A histidine sits on a β-strand of the target, an Asp23/Gls24 family envelope stress response protein from Streptomyces, with a valine, an arginine and several aspartates nearby. These strand residues and a neighbouring stretch, mostly loop, form the site for a 65-residue helical minibinder.

Target sequence: MTTPQDPQYRHGTVTLRTIDHGQVTVPEPAWCTGHDNDPVNALADLTHNGAATTASAVTARYGQVDIMDARITQTPHGRTLPEPRPLLVVHVDVDATVAPEDARHLAQALRVAAVRLDRLIADLAHLRGEHR

Starting binder: SELVDAMMAFAREYVEQGARSLFRVYQVARFRAMREAGLSERDQRVLREFRRELKAELRELRRRQ

Predicted complex (target, then binder):
Amino acid sequence: MTTPQDPQYRHGTVTLRTIDHGQVTVPEPAWCTGHDNDPVNALADLTHNGAATTASAVTARYGQVDIMDARITQTPHGRTLPEPRPLLVVHVDVDATVAPEDARHLAQALRVAAVRLDRLIADLAHLRGEHR
Amino acid sequence: SELVDAMMAFAREYVEQGARSLFRVYQVARFRAMREAGLSERDQRVLREFRRELKAELRELRRRQ
């Protein structure tokens, strides 16, 4: 019965347009960063997303190379893969042709990405009630 | 591929609505393709190809603005 003390959690809901159910009012998790400028889509595709967890390398050849974007996500009304609890979405995409110094920067960024992902996995486990 | 083409068509609808986030456009188009075009979440090569093509298109759009 403990309620959050954060003012943003006190709203508790969001009202969104859908293409198939008109406007709906649904719970909004405290970790959701909002829905401003989101595409209008079906209720089944309604998704809450947390803040991005990212990693990048700075290379001499390409400048900054983005390596990872990961977020906690939840699709409460999904019908194709109905998992109502929060999940982790992970995007990793690197395509680089580089000399050894830039390659070392990429390798270090990958290690940083893994550490940051571990923290996000722990947050996810907590949200799912699976502490460990 | 036919799936990537369908997903790009969905993505362009969302871009026309004003969406600009690679993450969100990819996410919504992917879910729609699972419902309407037979995409399996196990189609990892298709998903990677779509994301790369979408990234290029959004980058080009921003460059012209």
């Amino acid at each position: 019965m403990t309620t959050p003390q954060d003012p943003q959690y006190r709203h508790g809901t969001v009202t969104l347009r859908t293409i198939d159910h008109g406007q709906v009012t649904v719970p909004e998790p405290a970790w959701c960063t909002g829905h401003d400028n989101d595409p209008v889509n079906a209720l089944a595709d309604l998704t809450h997303n947390g803040a991005a967890t990212t990693a990048s390398a700075v290379t001499a050849r390409y400048g900054q190379v983005d390596i990872m974007d990961a977020r906690i996500t939840q699709t409460p009304h999904g019908r194709t893969l109905p998992e109502p609890r929060p999940l982790l979405v992970v995007h990793v995409d690197v395509d680089a042709t580089v000399a050894p110094e830039d390659a070392r920067h990429l390798a270090q960024a990958l290690r940083v990405a893994a550490v940051r992902l571990d923290r996000l996995i722990a947050d996810l486990a907590h949200l799912r009630g699976e502490h460990r | 591929s036919e799936l990537v083409d369908a997903m790009m068509a969905f993505a362009r609808e969302y871009v026309e609505q004003g969406a600009r986030s690679l993450f969100r456009v990819y996410q919504v188009a992917r879910f729609r393709a699972m419902r309407e075009a037979g995409l399996s979440e196990r189609d990892q090569r298709v998903l990677r190809e779509f994301r790369r093509e979408l990234k290029a298109e959004l980058r080009e759009l921003r460059r012209r603005q």

All structures and outcomes here are computed predictions, not measurements, and real binding may differ.

At the start, binder helix 2 spans the site. Its F23 and Y26 meet the histidine, target H91, while its V28, F31 and R35 face the target's stretch from P39 to D45. Binder helix 1 touches target P39, and helix 3 reaches target H91 and D93.

## Variant 1

What happens when the starting binder takes S21D, V28F and R51Y?

Together they are predicted to improve binding. In the loop before helix 2, S21 has no steady partner, whereas D21 forms a salt bridge with target R71, despite the like charge of target D69 nearby. The larger F28 keeps valine's contacts with target P39 and N41 and also reaches D38. On helix 3, Y51 rests against target H91 and D93, giving up arginine's hydrogen bond and salt bridge, while binder K55 now pairs with D93. No single substitution can take the credit, and all three enter the running best.

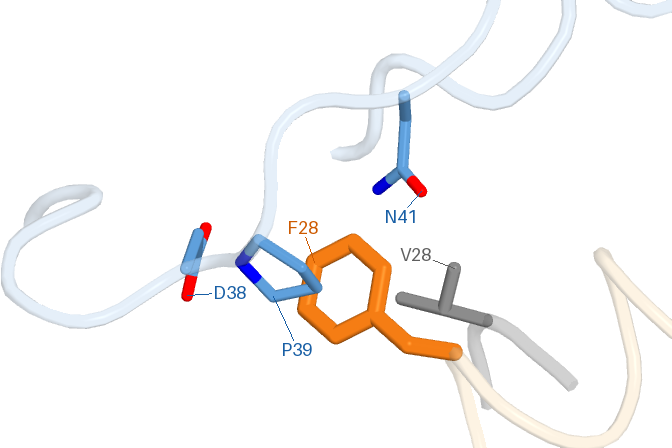
V28F beside target D38, P39 and N41, with the old side chain gray, the new one orange and target residues blue. These views use one predicted model apiece and draw its polar contacts as dashes; the text counts only contacts that most of the models share.

## Variant 2

How does F31Q, on helix 2, affect the running best?

Predicted binding is greatly reduced, so F31 stays. Its ring lies against target D45, and the smaller, polar glutamine may cover that surface less well in this sequence. The variant cannot be placed reliably on the target, which leaves that explanation uncertain.

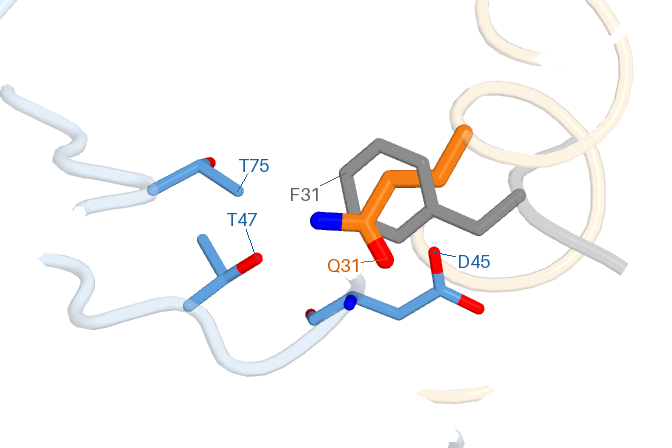
F31Q near target D45, T47 and T75, with the variant laid onto the earlier design's pose.

## Variant 3

What follows from combining F28I, Y51F and K55Y?

The combination is predicted to weaken binding sharply and is dropped. Beforehand, binder F28 covers target D38, P39 and N41, binder Y51 meets target H91 and D93, and binder K55 bonds to target D93 and the backbone of D66. The new contacts are uncertain, and losing the ring at 28, the hydroxyl at 51 or the charge at 55 could each contribute.

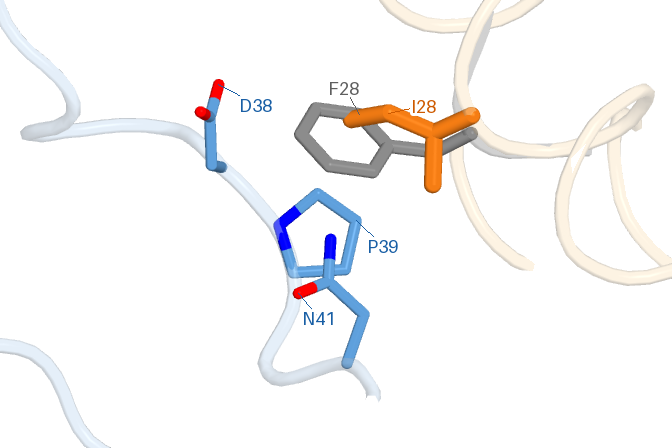
F28I with target D38, P39 and N41.

## Variant 4

What does R42S do in the loop between helices 2 and 3?

It is predicted to strengthen binding, and S42 joins the running best. Neither arginine nor serine touches the target consistently here, so the contacts do not explain the gain.

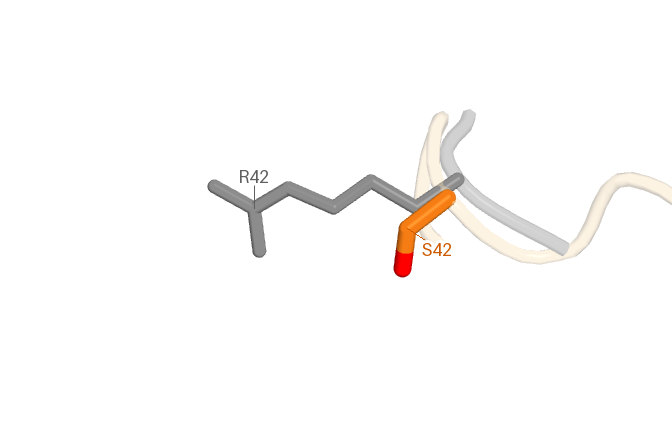
R42S, with no target residue close enough to be drawn.

## Variant 5

How does the binder fare with F28L and M34D, both on helix 2?

Predicted binding falls steeply, and neither is kept. L28 retains target P39 but loses phenylalanine's contacts with D38 and N41, and binder F23 loses touch with target D69. Binder D34 gains a hydrogen bond to target T80, where methionine had no lasting contact. Poorer coverage of the loop may be responsible, as may extra negative charge near an acidic site.

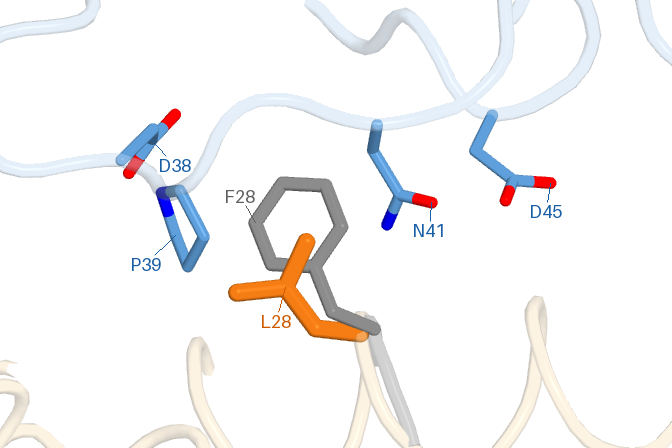
F28L among target D38, P39, N41 and D45.

## Variant 6

What is the effect of Y14L on helix 1 together with F31Q?

Predicted binding is improved, and both substitutions are carried forward. L14 touches target P39, as tyrosine did. Q31 stays against target D45 and adds hydrogen bonds to its backbone and to target N41 and T47, which an amide can make and a phenyl ring cannot.

F31Q alone is strongly unfavorable in variant 2, so its effect appears to depend on the surrounding sequence. The binder now has L14 and S42, and either or both may make the difference.

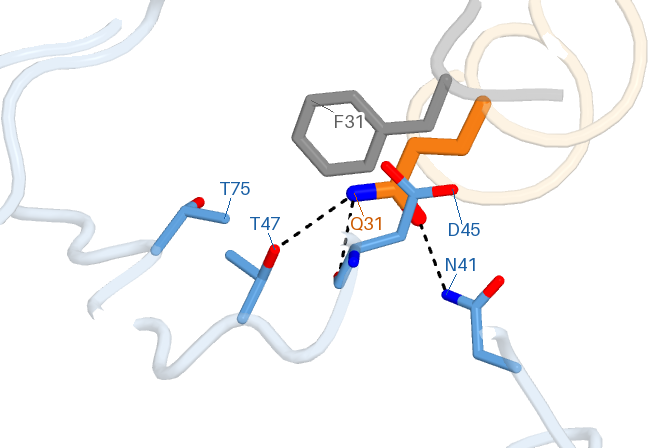
F31Q with target N41, D45, T47 and T75.

## Variant 7

What comes of F23I, near the start of helix 2?

This substitution is predicted to impair binding severely, and F23 remains. The phenylalanine lies across target D69, R71, V89 and H91. Isoleucine keeps the others but misses V89, and farther away binder R35 loses target A42. The long, flat ring probably reaches a hydrophobic spot on the strands that the shorter, branched side chain cannot.

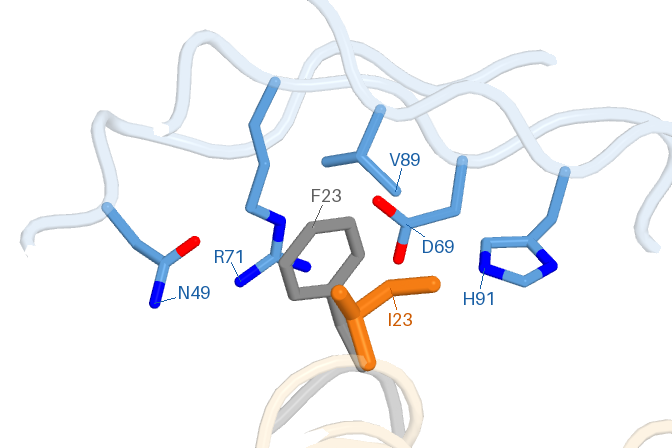
F23I facing target N49, D69, R71, V89 and H91.

## Variant 8

How do F23G, Q27H and F28I act together on helix 2?

They are predicted to weaken binding greatly, leaving the running best as it is. No dependable arrangement of the complex emerges. Glycine removes the side chain that covers target V89 and H91, histidine replaces the amide bonded to target N49, and isoleucine replaces the ring over target D38 and P39. Given variant 7, losing F23 may be enough, but the effects cannot be separated.

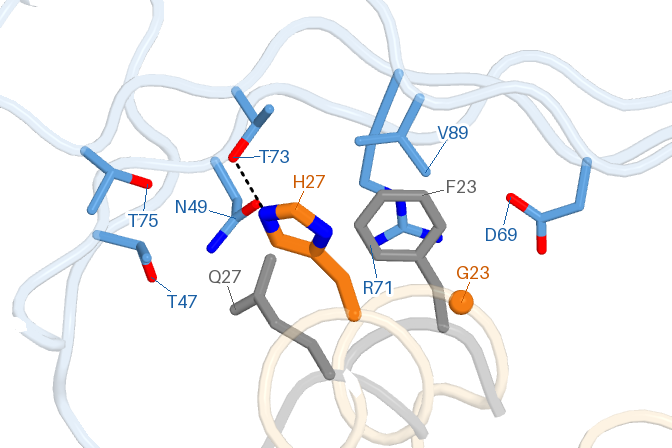
F23G and Q27H with target residues including T47, N49, R71 and V89.

## Variant 9

What results from Y26F on helix 2 and R52K on helix 3?

Predicted binding is essentially unchanged, so the running best keeps Y26 and R52. F26 meets target H91 just as tyrosine does, suggesting that the hydroxyl matters little. K52 preserves the contact with target D93 and adds a salt bridge to D95, with no evident net benefit for the pair.

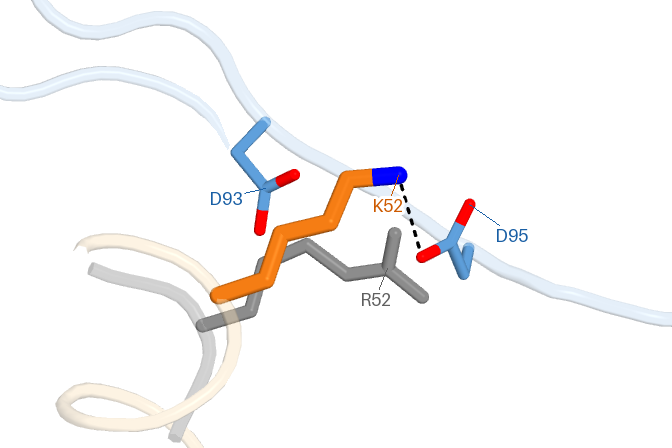
R52K beside target D93 and D95.

## Variant 10

What happens when helix 3 carries Y51I, K55Q and R59A?

A large loss of binding is predicted, and the variant is set aside. In the running best, Y51 leans on target H91 and D93, K55 bonds to target D93 and the D66 backbone, and R59 bonds to the backbone of target Q64. The variant's position is unresolved, but removing a ring and two positive charges plausibly loosens this helix from the acidic strands.

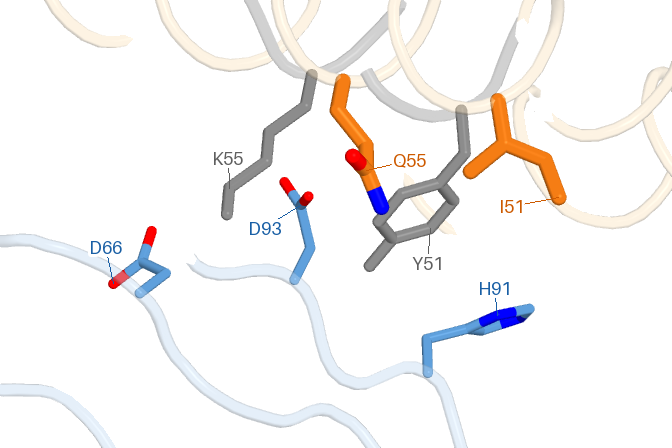
K55Q and Y51I near target D66, H91 and D93, with the variant laid onto the earlier design's pose.

## Variant 11

How do L14Y and F28V, both returns to starting residues, turn out?

They are predicted to impair binding heavily, so L14 and F28 stay. Both current residues touch target P39, and F28 also reaches target D38, while the variant gives no trustworthy contacts to compare. Because Y14 and V28 sit at the interface in the starting design, the trouble may lie in combining them with later changes such as Q31. Variant 2 also pairs Y14 with Q31.

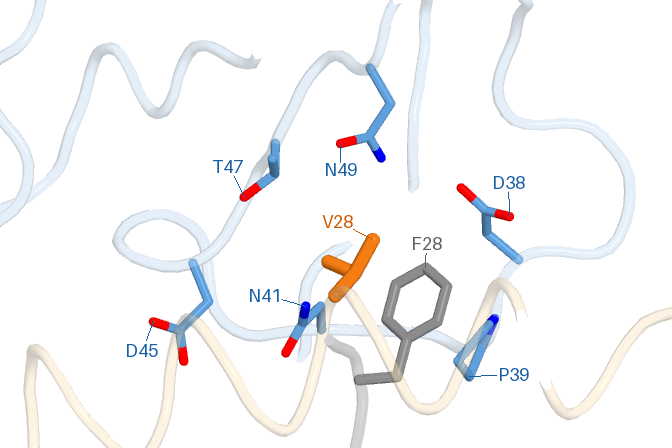
F28V near target residues including D38, P39 and N41, with the variant laid onto the earlier design's pose.

## Variant 12

What do F23D and R35M do at opposite ends of helix 2?

Predicted binding is sharply reduced, and both are discarded. The modelled complex is too uncertain to show new contacts. Aspartate would put a negative charge near target V89 and D69, where the ring lay. Methionine cannot reproduce binder R35's salt bridge with target D45 and is a poor substitute in its hydrogen bond to N41. Either change could account for the loss.

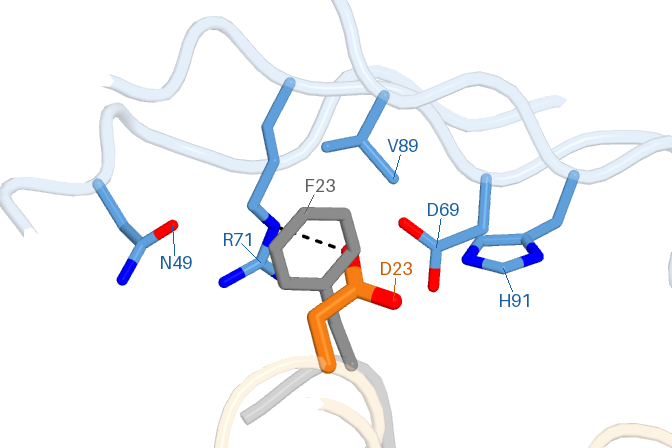
F23D with target N49, D69, R71, V89 and H91.

## Variant 13

Where do Q27W, F28E and Y51R take the design?

This set is predicted to weaken binding drastically and is not adopted. With no reliable placement, the reasons are conjecture. Tryptophan may be too bulky where binder Q27 meets target T47 and N49, and glutamate may be repelled by target D38. Arginine removes the ring against target H91 and D93, although it contacts both in the starting design.

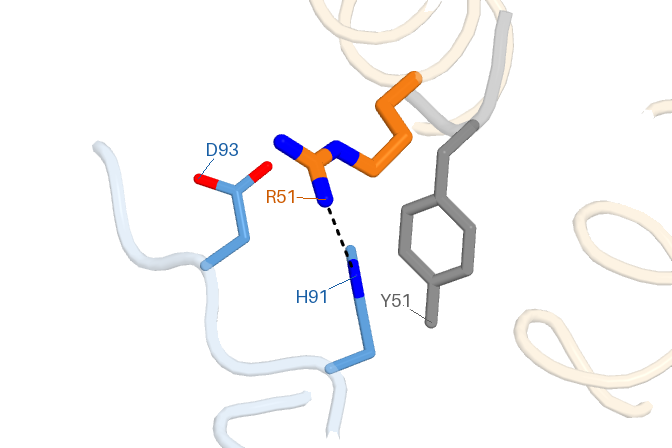
Y51R next to target H91 and D93.

## Variant 14

How does K55T alone, on helix 3, compare with the running best?

It is predicted to impair binding, so K55 is retained. Lysine forms a salt bridge with target D93 and a hydrogen bond to the backbone of D66, whereas threonine makes no lasting contact. The short, neutral side chain seems to lack both the reach and the charge that this acidic patch favors.

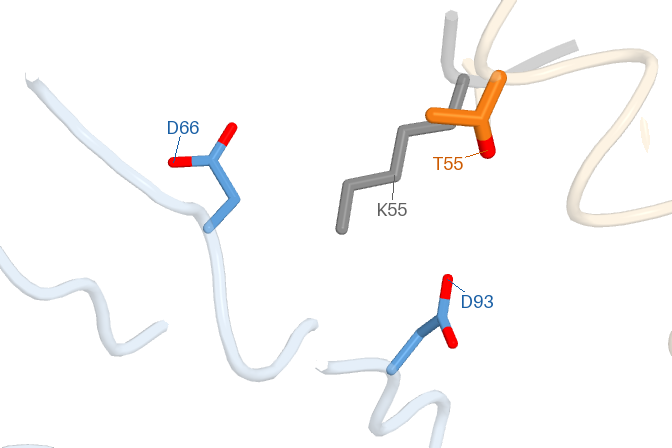
K55T with target D66 and D93.

## Variant 15

What changes with Q31M on helix 2?

Predicted binding is reduced, and Q31 stays. Methionine still lies against target D45 but loses glutamine's hydrogen bonds to N41, T47 and the D45 backbone. Binder R35 also lets go of target N41 and A42. Since methionine and glutamine are similar in size, the polar amide is probably what counts in this background.

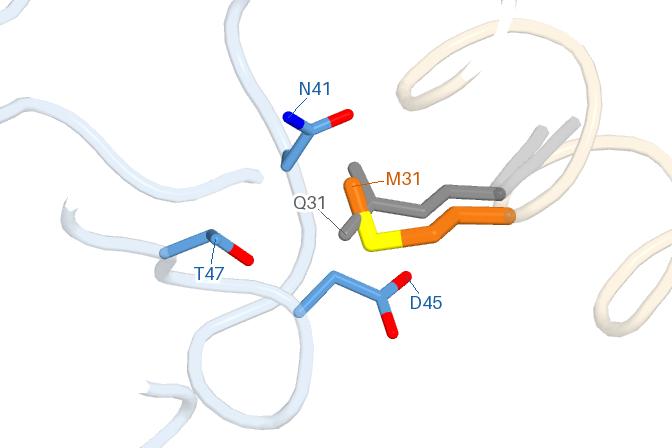
Q31M among target N41, D45 and T47.

## Variant 16

What do F28E and Y51R do when Q27 is left in place?

The pair is predicted to weaken binding greatly and is rejected, so Q27W is not needed for a loss like that of variant 13. The rings that meet target D38 and P39 and target H91 and D93 are both gone, and the binder has no well-defined position. Repulsion between binder E28 and target D38 is plausible, though not isolated.

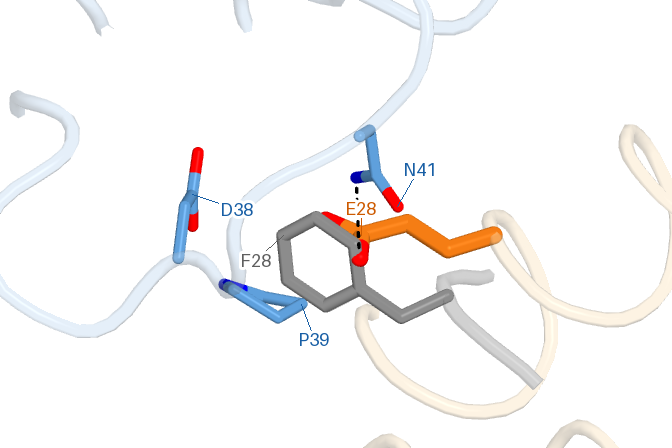
F28E beside target D38, P39 and N41.

## The resulting design

Variant 6 is the overall best, carrying Y14L, S21D, V28F, F31Q, R42S and R51Y. Its predicted binding is greatly improved over the start, and its interface is modelled with confidence.

Final binder: SELVDAMMAFARELVEQGARDLFRVYQFARQRAMREAGLSESDQRVLREFYRELKAELRELRRRQ

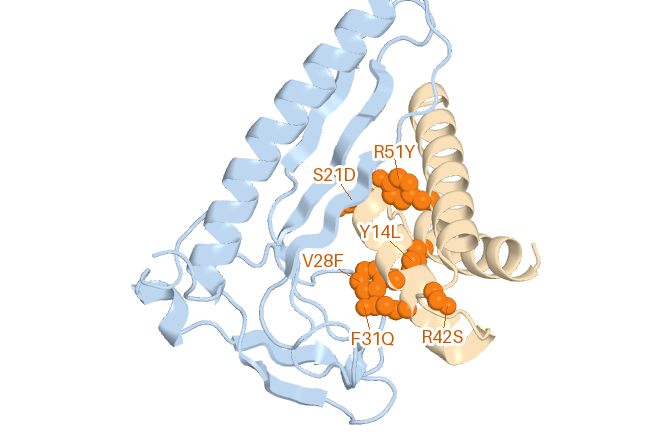
The final complex, with the target pale blue, the binder pale orange and side chains that differ from the start as orange spheres.

## What this target wants

The predictions favor a helix 2 that combines aromatic rings with polar side chains. The clearest case is binder F23, spanning target D69, R71, V89 and H91. Phenylalanine also appears favored at 28, over target D38 and P39, although that position is never changed alone. Glutamine at 31 suits target N41, D45 and T47 in a binder that also has L14 and S42. Binder D21, Q27 and R35 bond to target R71, N49 and D45 respectively, but their separate contributions are untested.

On helix 3, the predictions favor a long, positive side chain at 55 for target D93 and the D66 backbone. Support for binder Y51 and R59 comes only from combined changes, while positions 26 and 52 tolerate conservative swaps.

The changes to avoid, on these predictions, are losing the ring at binder position 23, shortening and neutralizing K55, and replacing Q31 with methionine. Smaller or acidic residues at 28, and Y14 alongside Q31, also appear only in variants with much weaker predicted binding than the running best they are made from.